The starting design is a 78-residue minibinder that lays its first two helices against a helical face of its target, a DUF2795 domain-containing protein from Pseudomonadota.

Target sequence: MNDILNRIKQNHREPSEQLSQAQEILRQSIPDEDKYQQIETLAKQAPSYEREQFGDLLSNLVLRSDSNGG

Starting design: SPRALRLANRIAAKVVRAADKTDSADVARGHLAFLFRTFRGMGFSTDESLDIVRSHVHLPENKRVLAELTAFIRAAEQ

Here is the predicted structure of the unmutated complex.
Amino acid sequence: MNDILNRIKQNHREPSEQLSQAQEILRQSIPDEDKYQQIETLAKQAPSYEREQFGDLLSNLVLRSDSNGG
Amino acid sequence: SPRALRLANRIAAKVVRAADKTDSADVARGHLAFLFRTFRGMGFSTDESLDIVRSHVHLPENKRVLAELTAFIRAAEQ
């Protein structure tokens, strides 16, 4: 069911370059702390209407990075 | 269940800590909305979910963010 929410978010409009870059960072093999910092920087550059979505991405990252991210 | 509540409180503590570190109210709102949806998905009611979130939010700016989010959620239920 969580996959349905992701599809809905993308169905309405094309994501900004900042949001696209944030999603790419999540796939990289770098420390999650570095991912968090980079995604937070992108959030500052993103359109204001996307910043709530960055909070969602960052929340997911927080939970997976706590050594229980499976 | 007691296990679900313990898990919810651990999740809330971690995510609210992240919300407290950002200087963006919109990003903080995203963190708090994430918690609400997560607790609803775990089976907590709207009131229970908001109560759990509120119990972890102590910074005045984030209390205001939560109040705005709460009003939005309750309006959407009407």
């Amino acid at each position: 069911m969580n996959d349905i929410l992701n599809r809905i978010k993308q169905n309405h409009r094309e994501p900004s370059e900042q949001l696209s870059q944030a999603q790419e960072i999540l796939r990289q093999s770098i420390p999650d702390e570095d991912k968090y910092q980079q995604i937070e920087t992108l959030a500052k550059q993103a359109p204001s209407y996307e910043r709530e979505q960055f909070g969602d991405l960052l929340s997911n990252l927080v939970l997976r990075s706590d050594s229980n991210g499976g | 269940s007691p296990r679900a509540l313990r898990l919810a409180n651990r999740i809330a503590a971690k995510v609210v800590r992240a919300a407290d570190k950002t200087d963006s109210a919109d990003v903080a709102r995203g963190h708090l909305a994430f918690l609400f949806r997560t607790f609803r998905g775990m089976g907590f009611s709207t009131d229970e979910s908001l109560d759990i979130v509120r119990s972890h939010v102590h910074l005045p700016e984030n209390k205001r963010v939560l109040a705005e989010l709460t009003a939005f959620i309750r309006a959407a239920e009407q």

From the binder's first helix, Ile11, Lys14 and Val15 gather around target Leu63. Along the second, His31 hydrogen-bonds to target Gly55 and Ser59, Phe34 lies beside it, and Arg29 and Arg37 form salt bridges with target Glu52 and Asp56, respectively.

All structures here are predicted, and every verdict on binding is computed from their interfaces, not measured. Each mutant carries one substitution in the binder and is compared with the reference, the best design so far.

What happens on changing phenylalanine 34 to methionine?

Result: The mutant ranks lower. The ring in the second helix rests on target Asp56, Ser59, Asn60 and Leu63, whereas methionine reaches only Asp56 and Ser59. Neighbouring binder residues also lose contacts, suggesting that the broad ring helps seat both helices.

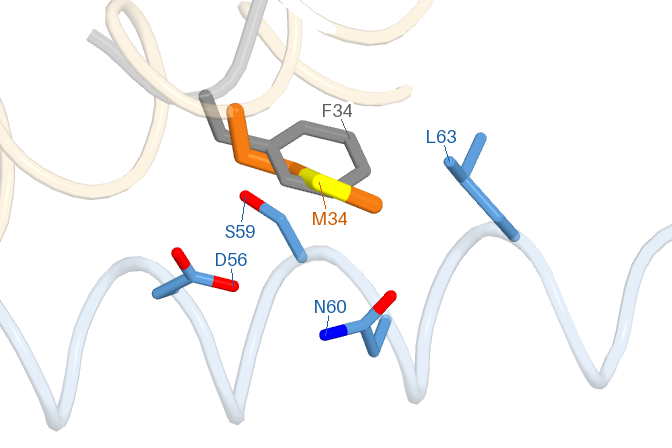
Phenylalanine 34 to methionine near target Asp56, Ser59, Asn60 and Leu63, with the old side chain gray, the new one orange and target residues blue. Dashes in these pictures mark polar contacts in a single prediction; some don't hold up in repeat predictions, and the text doesn't count them.

How does histidine 31 to arginine fare?

Result: Predicted affinity is far lower, and no reliable pose emerges. Histidine fits against target Gly55, Leu58 and Ser59, hydrogen-bonding to the Gly55 backbone and to Ser59. Long, charged arginine probably cannot reproduce that compact arrangement.

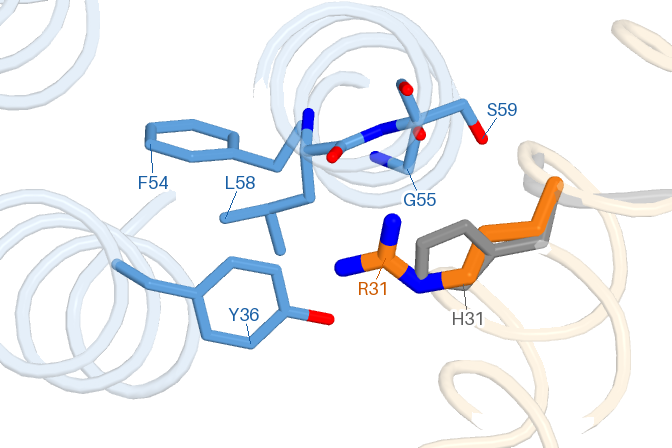
Histidine 31 to arginine, overlaid on the reference pose, near target Gly55, Leu58 and Ser59.

What does serine 24 to alanine do?

Result: It ranks far lower, with no dependable placement on the target. This loop serine only grazes target Arg51, so its contacts do not explain the drop. Its hydroxyl may stabilize the start of the binder's second helix.

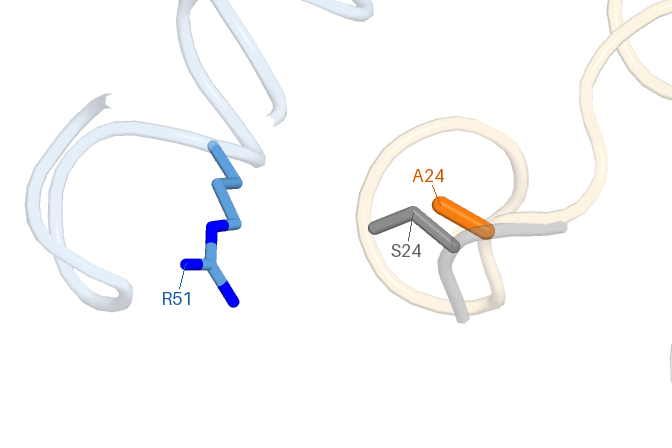
Serine 24 to alanine, overlaid on the reference pose, near target Arg51.

What follows from valine 27 to glutamate?

Result: The mutant is predicted to bind much worse, and its pose is uncertain. Valine, early in the second helix, leans on target Arg51. Although glutamate could in principle pair with arginine, this spot seems to need a nonpolar side chain.

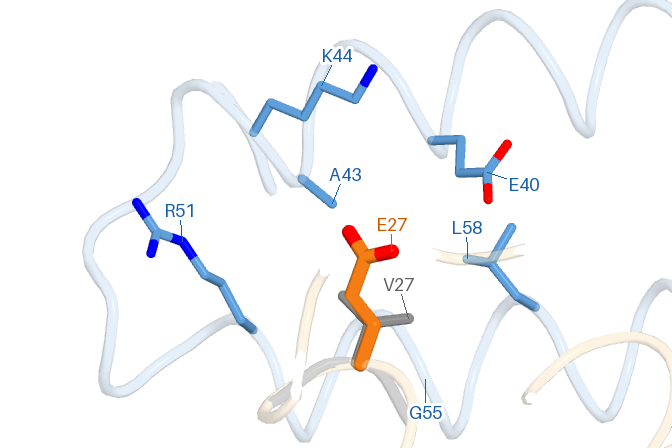
Valine 27 to glutamate, overlaid on the reference pose, near target Ala43, Lys44 and Arg51.

How does lysine 14 to arginine compare?

Result: The ranking is about the same. Lysine touches target Leu63 and forms a salt bridge with target Asp66, while arginine merely rests against Asp66. That bridge appears to contribute little.

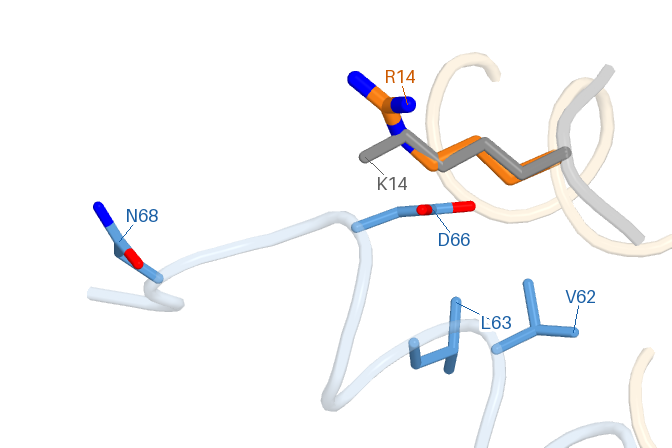
Lysine 14 to arginine near target Leu63 and Asp66.

What is the effect of valine 27 to isoleucine?

Result: This substitution is predicted to boost binding greatly, and the mutant becomes the reference. Where valine meets target Arg51, isoleucine settles against target Ala43 and Lys44, its extra carbon plausibly filling the space better.

Other contacts rearrange too. Binder Asp23 gains a salt bridge with target Lys44, binder Arg29 leaves target Glu52 for the like-charged Arg51, and binder His31 loses its hydrogen bond to target Gly55.

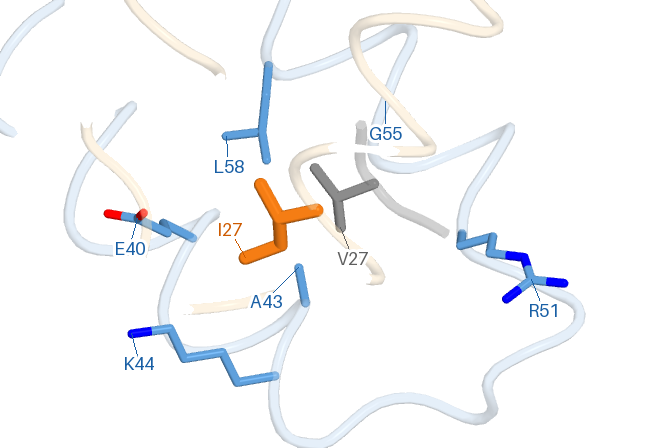
Valine 27 to isoleucine near target Ala43, Lys44 and Arg51.

With Ile27 in place, what does aspartate 23 to glutamate do?

Result: Predicted affinity is lower. The loop aspartate pairs with target Lys44, but glutamate makes no lasting contact with the target. The charge is unchanged, so the added length probably puts the carboxylate out of position.

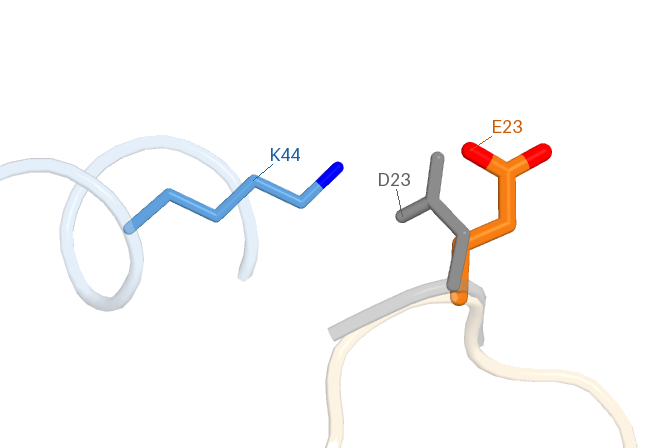
Aspartate 23 to glutamate near target Lys44.

How does valine 15 to glutamine turn out?

Result: It ranks much lower. Valine sits on target Ser59 and Leu63. Glutamine hydrogen-bonds to the Ser59 backbone and reaches target Val62, but leaves Leu63, as does binder Lys14. The new bond apparently cannot repay the lost hydrophobic packing.

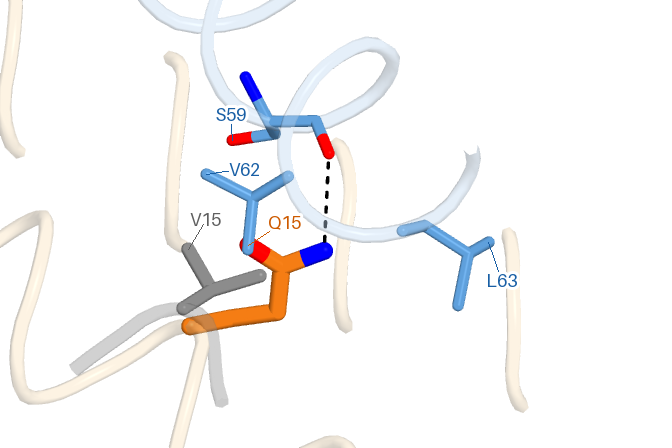
Valine 15 to glutamine near target Ser59, Val62 and Leu63.

What comes of threonine 22 to lysine?

Result: The mutant is predicted to bind worse. The loop threonine hardly meets target Glu40, whereas lysine forms a salt bridge with it and a hydrogen bond to target Tyr36. These gains do not explain the outcome, though immobilizing a flexible, well-hydrated side chain can be costly.

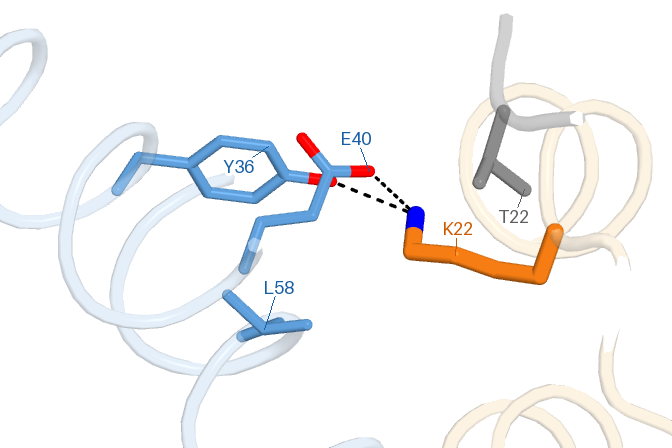
Threonine 22 to lysine near target Tyr36 and Glu40.

What does phenylalanine 34 to methionine do now that the reference carries Ile27?

Result: It is predicted to diminish binding sharply. Methionine keeps target Asp56, Ser59 and Leu63 but again misses Asn60. Binder Val15 also loses target Ser59, and binder Ile27 loses target Lys44. In both backgrounds, the rigid ring seems to support packing beyond its own position.

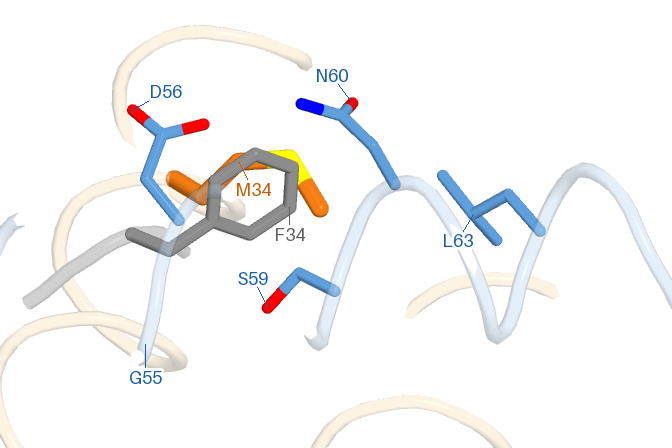
Phenylalanine 34 to methionine near target Asp56, Ser59, Asn60 and Leu63.

What happens with arginine 29 to leucine?

Result: Predicted affinity is essentially unchanged. Leucine keeps the contact with target Arg51 while removing the positive charge beside it. Relieving that repulsion does not appear sufficient to help.

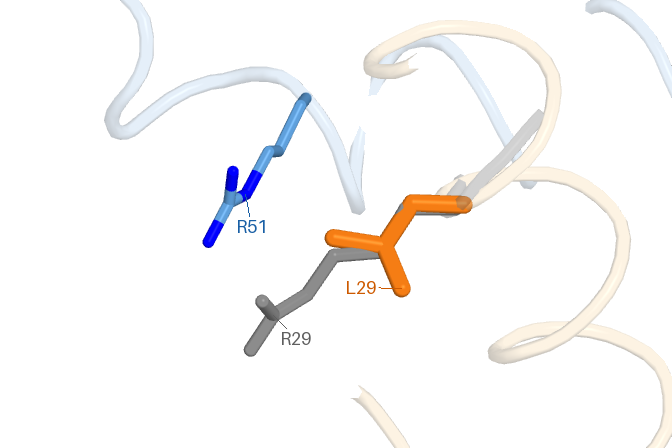
Arginine 29 to leucine near target Arg51.

How does arginine 37 to glutamine fare?

Result: The mutant ranks far lower. In the reference, this arginine in the second helix forms salt bridges with target Glu52 and Asp56. Neutral glutamine only brushes target Leu5 and Asp56, the binder shifts, and binder residues 27 and 29 lose contacts. The positive charge likely anchors the helix on this acidic patch.

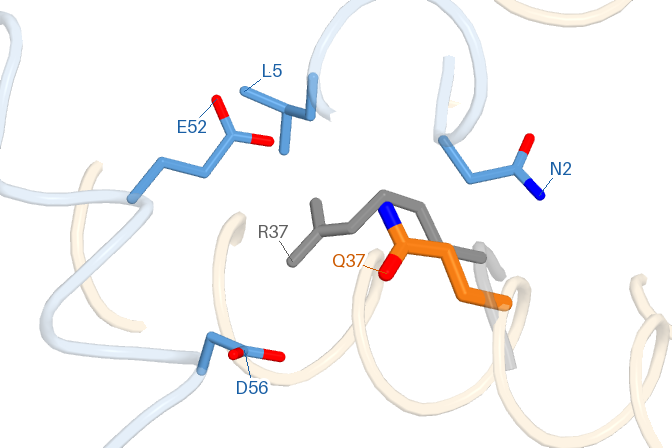
Arginine 37 to glutamine near target Leu5, Glu52 and Asp56.

What is the effect of isoleucine 27 to lysine?

Result: Binding is predicted to be far worse, and the complex cannot be modelled with confidence. Lysine brings a charge to where isoleucine nestles against target Ala43 and Lys44. Together with the glutamate mutant, this suggests that the site disfavors either charge.

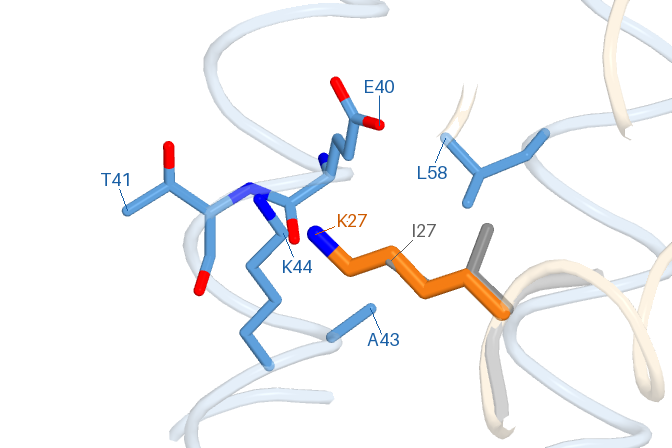
Isoleucine 27 to lysine, overlaid on the reference pose, near target Glu40, Ala43 and Lys44.

How does lysine 14 to tyrosine compare?

Result: It ranks about level with the reference. Tyrosine gives up the packing on target Leu63 and the salt bridge to Asp66, only skimming target Val62 and Leu63. As with arginine here, the position looks tolerant.

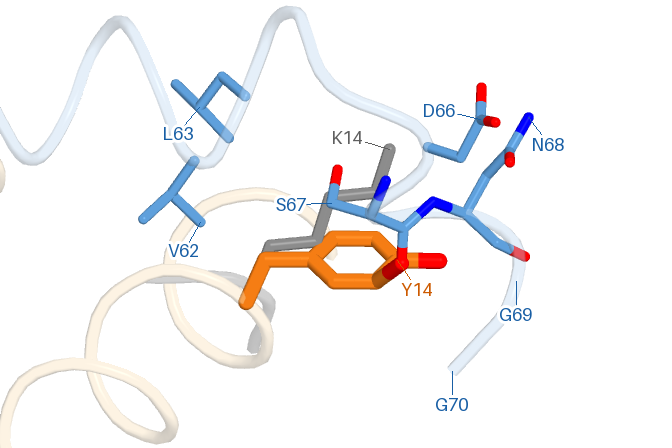
Lysine 14 to tyrosine near target Val62, Leu63 and Asp66.

What follows from aspartate 26 to methionine?

Result: Predicted binding holds steady. At the start of the second helix, aspartate forms a salt bridge with target Arg51, whereas methionine lies against both Arg51 and target Ala43. The added nonpolar contact may offset the lost charge pair.

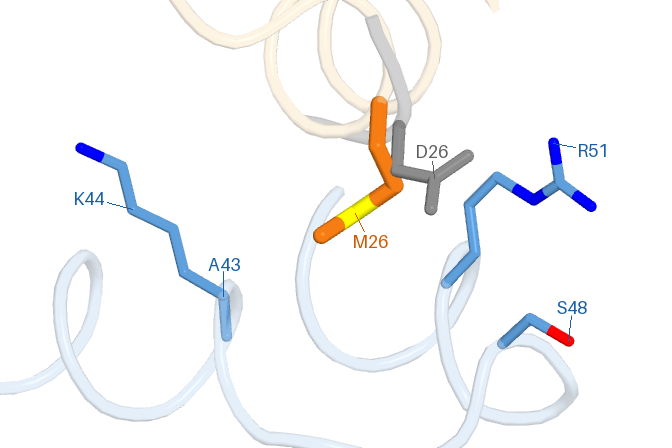
Aspartate 26 to methionine near target Ala43 and Arg51.

What does serine 55 to glutamate do?

Result: The ranking hardly moves. Neither side chain at this position in the binder's third helix makes sustained contact with the target, which probably explains the indifference.

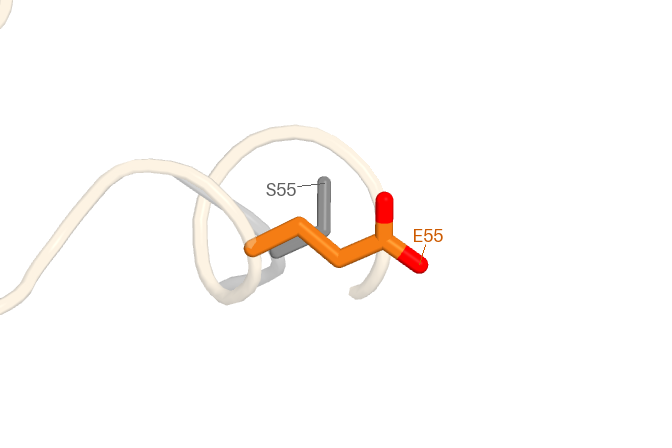
Serine 55 to glutamate, with no target residue close enough to be drawn.

How does arginine 29 to tyrosine turn out?

Result: Predicted affinity is higher, and the mutant becomes the reference. Arginine sits against the like-charged target Arg51, while tyrosine spans Arg51 and Glu52. Binder Asp26 now touches target Ser48, binder Ala33 meets target Glu52, and binder Glu68 gains a salt bridge with target Arg51. Since leucine also removes the charge without benefit, the gain likely comes from the broader ring and the contacts that form around it.

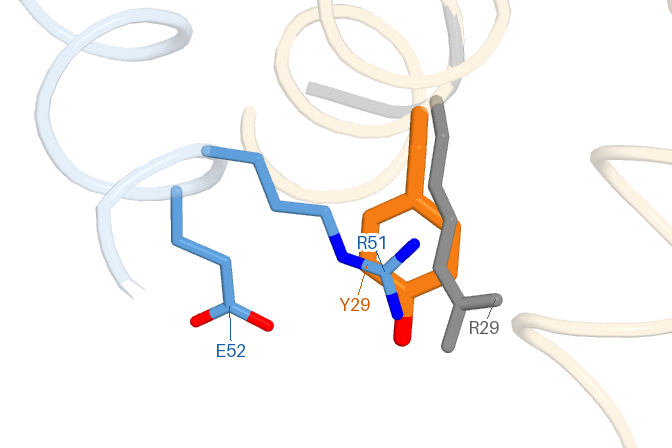
Arginine 29 to tyrosine near target Arg51 and Glu52.

The best design overall carries valine 27 to isoleucine and arginine 29 to tyrosine. It ranks far higher than the starting design, and its interface is predicted with confidence.

Final design: SPRALRLANRIAAKVVRAADKTDSADIAYGHLAFLFRTFRGMGFSTDESLDIVRSHVHLPENKRVLAELTAFIRAAEQ

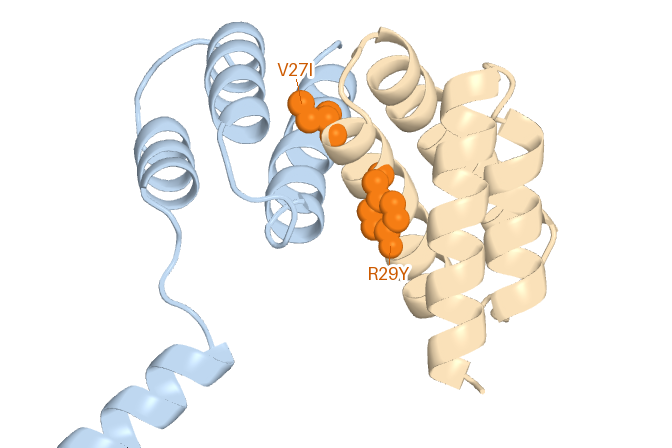
The final complex, with the target pale blue, the binder pale orange and the substituted side chains, Ile27 and Tyr29, as orange spheres.

For this target, the predictions favor an interface carried mainly by the binder's second helix. It needs a branched nonpolar side chain at 27, preferably isoleucine, against target Ala43 and Lys44, and tyrosine at 29 across target Arg51 and Glu52. Compact, hydrogen-bonding His31 suits target Tyr36 and Ser59. The ring of Phe34 covers the target surface from Asp56 to Leu63, and positively charged Arg37 pairs with target Glu52 and Asp56.

In support, the predictions favor nonpolar Val15 on target Leu63, short acidic Asp23 facing target Lys44, and keeping Thr22 and Ser24 in the binder's loop. Binder positions 14, 26 and 55 tolerate the replacements tried. Avoid charge at 27, arginine at 31, methionine at 34, loss of charge at 37, and trading nonpolar packing at 15 for a hydrogen bond.